Student: The target is a glutaredoxin domain-containing protein from the Terrabacteria group: MSMFSTLSPYGRLSAPPVVPVVVYGRRWCGLTQMVRRYLDRNGIPYEYVDLDAHPEARSRLAWMTGGRVYNPVVYVGGEVLVQPTIGELQWALSRSGQR

The starting nanobody is: QVQLVESGGGLVQPGGSLRLSCAASGFGDPTLIHLGMGWFRQAPGQGLEAVAAIRASDGATYYADSVKGRFTISRDNSKNTLYLQMNSLRAEDTAVYYCAAKFRYRDNPRRFRIYWGQGTLVTVSS

Tutor: Every structure and binding effect here is computed, not measured.

Student: Numbering each chain sequentially, binder F112 in CDR3 touches target T65, V80 and V82. How does F112T change affinity?

Tutor: Predicted affinity stays about the same, and the start remains the baseline. Threonine loses T65 and V82 but keeps the packing and backbone hydrogen bond with V80, which may suffice.

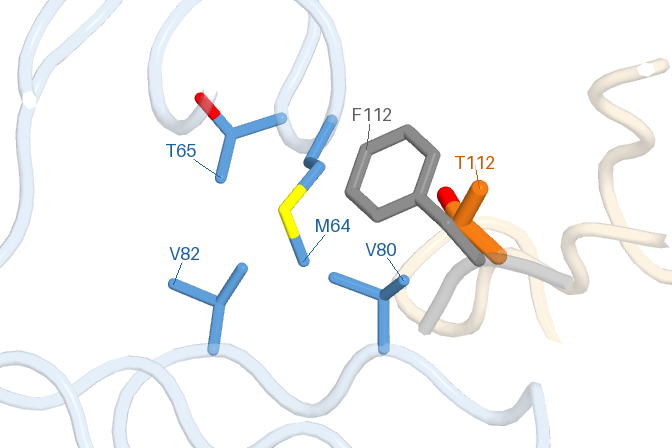
F112T, with the old side chain gray, the new one orange, and target M64, T65, V80 and V82 blue. Here and below, any dashes link polar atoms that lie close in one sampled model; the discussion ignores those that don't recur across predictions.

Student: K102 in CDR3 touches target W63 and M64 and hydrogen-bonds to the W63 backbone. Does K102L improve binding, or is it a liability?

Tutor: It improves predicted binding and becomes the baseline. Leucine loses the hydrogen bond but plausibly suits those hydrophobic neighbours better. The binder also shifts, and its R110 gains a salt bridge to target E88.

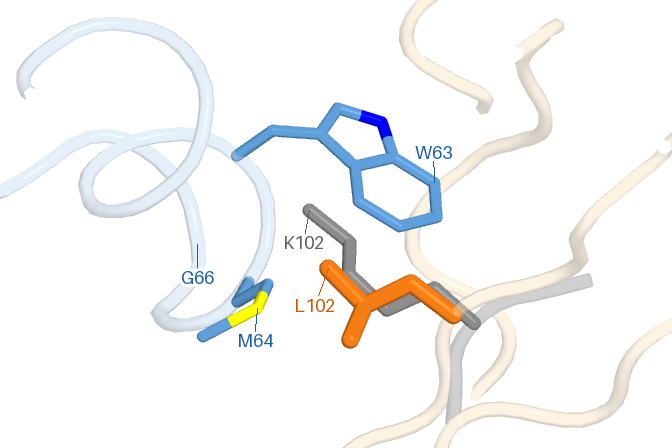
K102L beside target W63 and M64.

Student: Besides that bridge, R110 in CDR3 bonds to the backbone of target V82 and Q83. Is R110M a neutral change?

Tutor: Yes, roughly neutral in the predictions, so the baseline stands. Methionine rests against target Y70 and V82, perhaps offsetting the lost polar contacts.

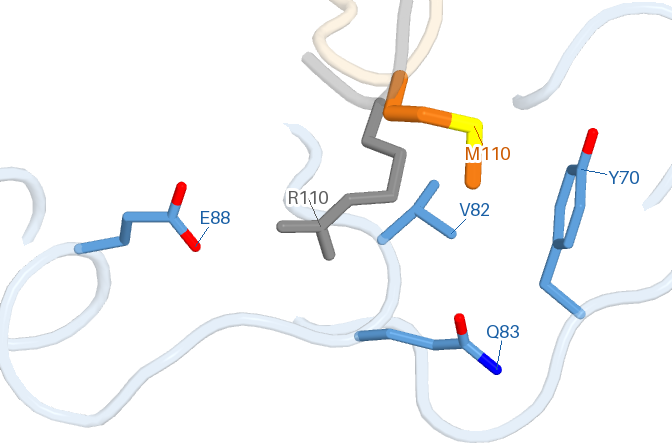
R110M with target Y70, V82, Q83 and E88.

Student: In CDR3, L102 and I114 both touch target W63 and M64, and I114 also reaches target Y75 and V80. Is L102R/I114V harmful or helpful?

Tutor: Harmful, as modelled. Arginine bonds to the W63 backbone but leaves M64, valine leaves Y75 and V80, and the salt bridges from binder R110 and R111 disappear. This variant cannot apportion the blame.

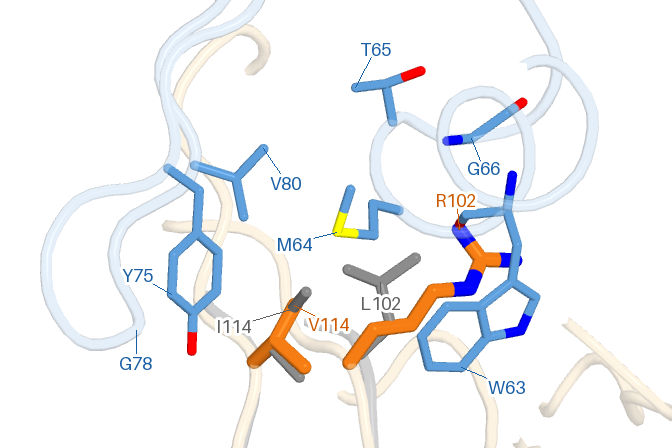
L102R/I114V among target W63, M64, Y75 and V80.

Student: What about changing only that isoleucine, with its four packing partners? Predict the consequence of I114M for target engagement.

Tutor: Weaker engagement is expected. Methionine keeps the same partners while the binder shifts, so the contacts don't explain the loss.

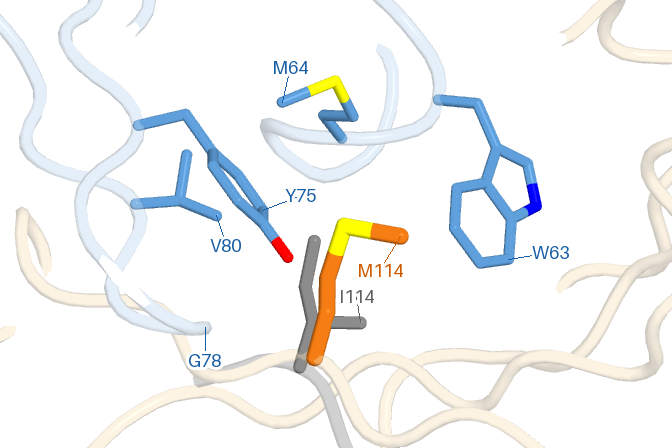
I114M among target W63, M64, Y75 and V80.

Student: G38 in CDR1 grazes target W63, while binder F112 lies against target T65, V80 and V82. Up, down or flat: how does G38S/F112Y affect binding?

Tutor: Up, by prediction, making this the baseline. Serine has no stable target contact, tyrosine keeps phenylalanine's partners, and binder Q118 gains target A15 as some packing on target W63 and M64 goes. Neither change can take sole credit.

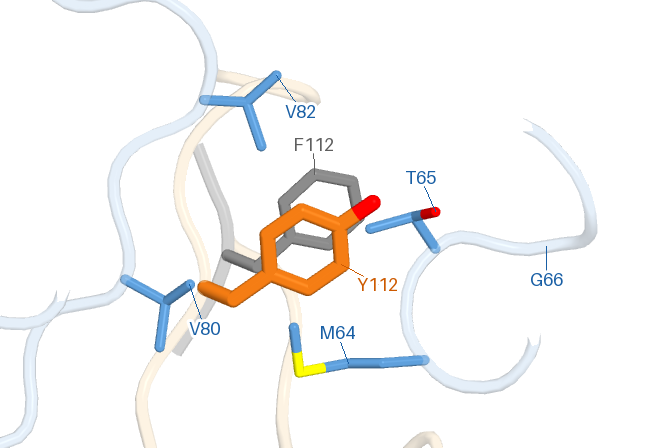
F112Y with target T65, V80 and V82.

Student: Binder Y112 now holds target T65, V80 and V82. How does Y112K change affinity?

Tutor: Predicted affinity falls sharply. Lysine keeps the backbone bond to V80 but loses V82, and the binder moves. Threonine loses V82 harmlessly, so the likelier problem is a charge in a largely nonpolar patch.

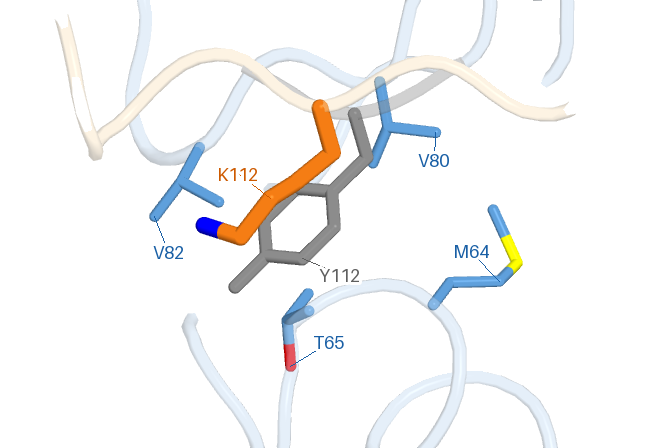
Y112K with target M64, T65, V80 and V82.

Student: Y62 in CDR2 brushes target R60 and W63, and Y105 in CDR3 hydrogen-bonds to target E79. Is Y62S/Y105D an improvement or a liability?

Tutor: A large predicted liability. The binder repositions, and neither new residue holds a target contact. Aspartate may be repelled by E79, though losing either ring could also matter.

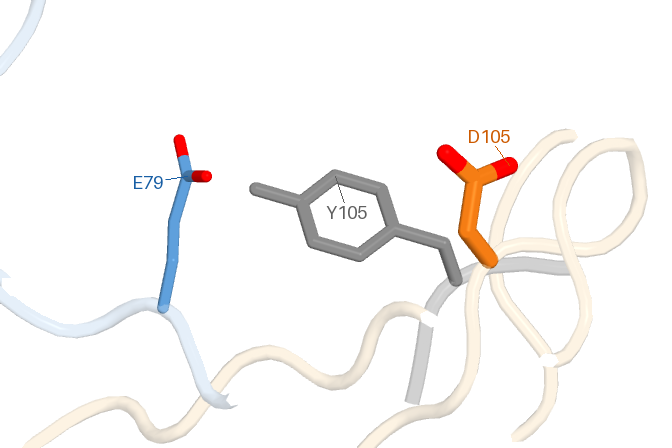
Y105D beside target E79.

Student: Take binder Y62 alone, with its light touch on target R60 and W63. Is Y62R neutral for binding?

Tutor: No, it's predicted to be strongly detrimental. Arginine lies against W63, but the pose changes and binder Q118 loses target A15. A positive charge near R60 may be unwelcome.

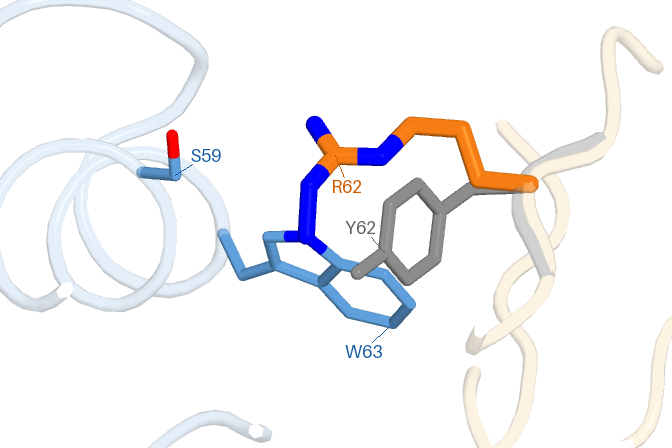
Y62R near target S59 and W63, with the old binder laid onto the new pose.

Student: A60 in CDR2 only just reaches target W63. Is A60W harmful or helpful to the complex?

Tutor: The predictions say harmful. Tryptophan finds no lasting target contact, and the binder settles differently, possibly to accommodate the bulk.

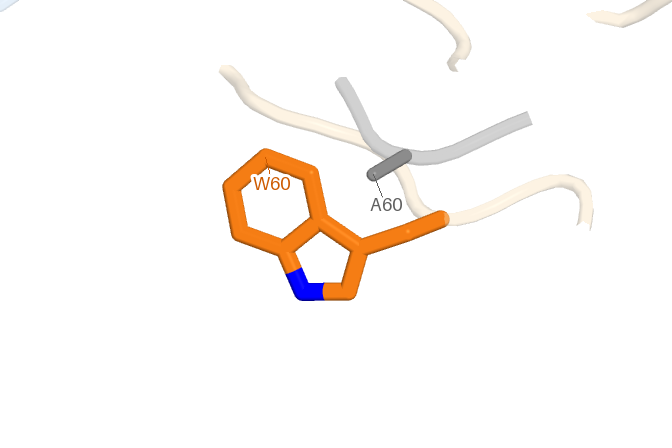
A60W, with no target residue near enough to draw.

Student: In CDR3, R111 and R113 both form salt bridges with target E79. The first also touches target L81 and W91, the second target G77 and G78. What does R111A/R113N do to engagement?

Tutor: Much weaker engagement is predicted, with no reliable bound arrangement to read contacts from. Removing both positive partners of E79 is a plausible cause.

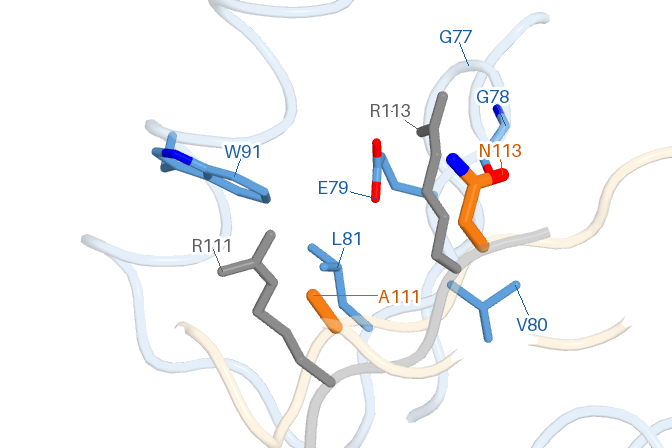
R111A/R113N with target G77, G78, E79, L81 and W91.

Student: Back to binder Y62, at the edge of target R60 and W63. Up, down or flat for Y62T?

Tutor: Computed binding goes down. Threonine makes no steady contact with the target and the binder shifts, suggesting that the ring helps seat it despite touching so lightly.

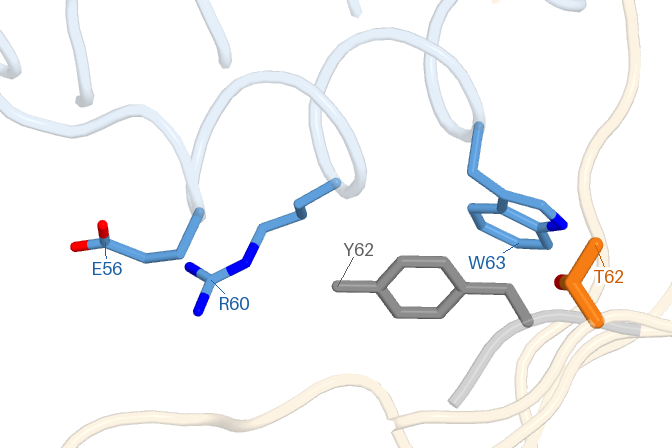
Y62T near target E56, R60 and W63.

Student: L35 in CDR1 skims target M64. How does L35I change affinity?

Tutor: It raises predicted affinity, giving a new baseline. Isoleucine still only skims M64, but binder R55 gains a hydrogen bond to the target's W63 backbone, and binder Y112 trades target T65 for M64. The benefit may be indirect, with the branched side chain adjusting nearby loops.

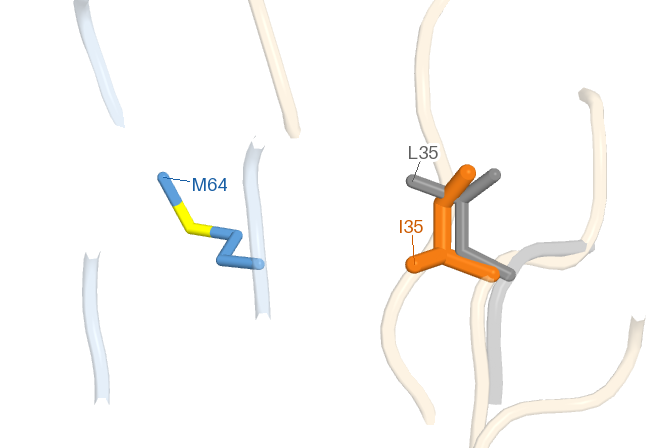
L35I beside target M64.

Student: Binder I114 now touches target Y75 and V80, with a backbone bond to target G78. Does I114V alone improve binding, or is it a liability?

Tutor: Neither; it's about neutral as modelled, and the baseline keeps isoleucine. Valine loses V80 but retains Y75 and the backbone bond. That casts suspicion on L102R in the earlier pair, though the baseline has since changed.

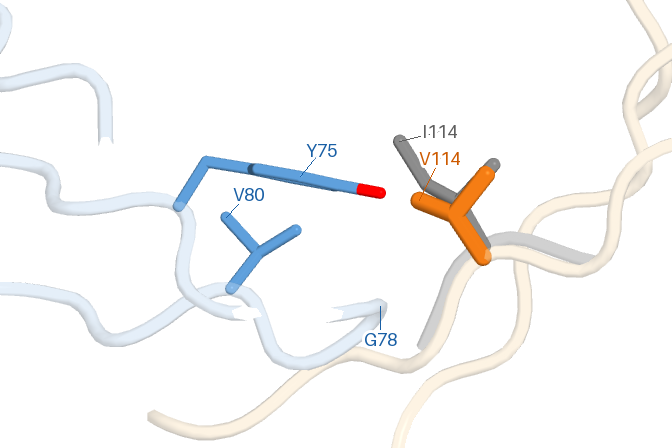
I114V with target Y75, G78 and V80.

Student: A53 in CDR2 sits against target W63, and binder R111 contacts target E79, L81 and W91. Is A53L/R111L neutral?

Tutor: No, predicted binding suffers badly. The leucines preserve the packing partners, but the salt bridge to E79 goes, the pose moves, and binder R55 leaves W63. Lost charge, crowding at position 53, or both could be responsible.

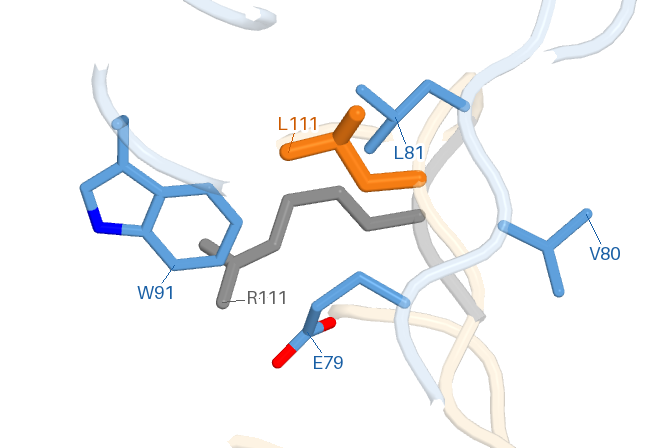
R111L with target E79, L81 and W91.

Student: Binder Y62 now leans on target R60, while binder R113 engages target G77, G78 and E79. Is Y62F/R113L harmful or helpful?

Tutor: Very harmful to the modelled complex. Phenylalanine loses steady contact, leucine scarcely reaches G78 and E79, and the binder shifts. Losing arginine's salt bridge and hydrogen bond probably hurts, but the missing tyrosine hydroxyl may count too.

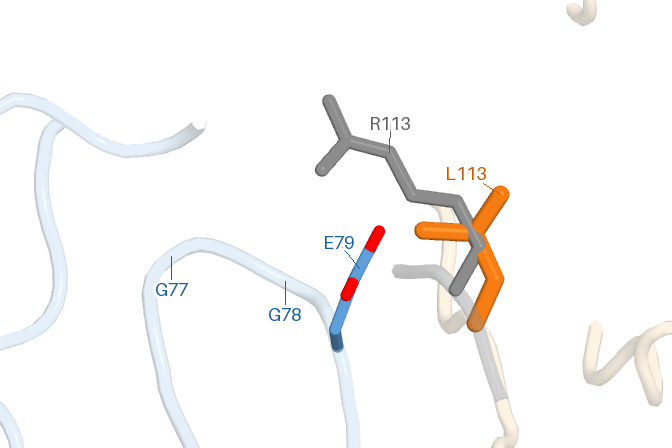
R113L beside target G77, G78 and E79.

Student: G36 in CDR1 lightly meets target W63, and binder R111 still holds target E79, L81 and W91. Predict the consequence of G36I/R111Y.

Tutor: Expect far weaker engagement, with no trustworthy placement of the binder. Tyrosine cannot replace the salt bridge, and isoleucine may not fit where glycine does; their effects can't be separated.

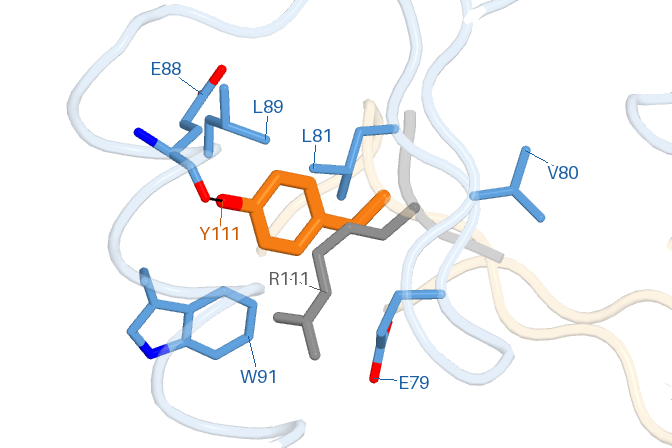
R111Y with target E79, L81, E88 and W91.

Student: Which design comes out best overall?

Tutor: The one carrying L35I/G38S/K102L/F112Y. It has a confidently modelled interface and is predicted to bind far better than the start: QVQLVESGGGLVQPGGSLRLSCAASGFGDPTLIHIGMSWFRQAPGQGLEAVAAIRASDGATYYADSVKGRFTISRDNSKNTLYLQMNSLRAEDTAVYYCAALFRYRDNPRRYRIYWGQGTLVTVSS

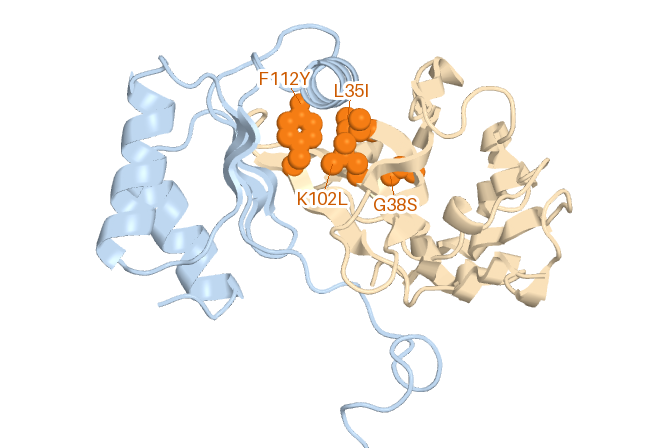
The final complex, with the target pale blue, the binder pale orange, and side chains that differ from the start as orange spheres.

Student: So what does this target want from a binder?

Tutor: The predictions favor a CDR3 running alongside the target's strand, with binder positions 110, 112 and 114 making backbone hydrogen bonds to target V82, V80 and G78. They also favor surrounding target E79 with binder R111, R113 and Y105, two positive charges and a hydrogen-bond donor. Every variant disturbing that group fares far worse, although each carries two changes.

Near target M64, Y75 and V80, they favor uncharged, mostly hydrophobic binder side chains: leucine at 102, tyrosine at 112 (introduced together with serine at 38), and isoleucine or valine at 114. Isoleucine at 35 helps, apparently indirectly, while 110 accepts arginine or methionine. Binder A53, R55 and Y62 cover the target helix at W63 and R60, and framework residues including Y98, W116 and Q118 meet the target's proline-rich loop around P16 and P17.

In the binder, the predictions argue against lysine at 112, methionine at 114, tryptophan at 60, replacing Y62, and giving up the arginines that face target E79.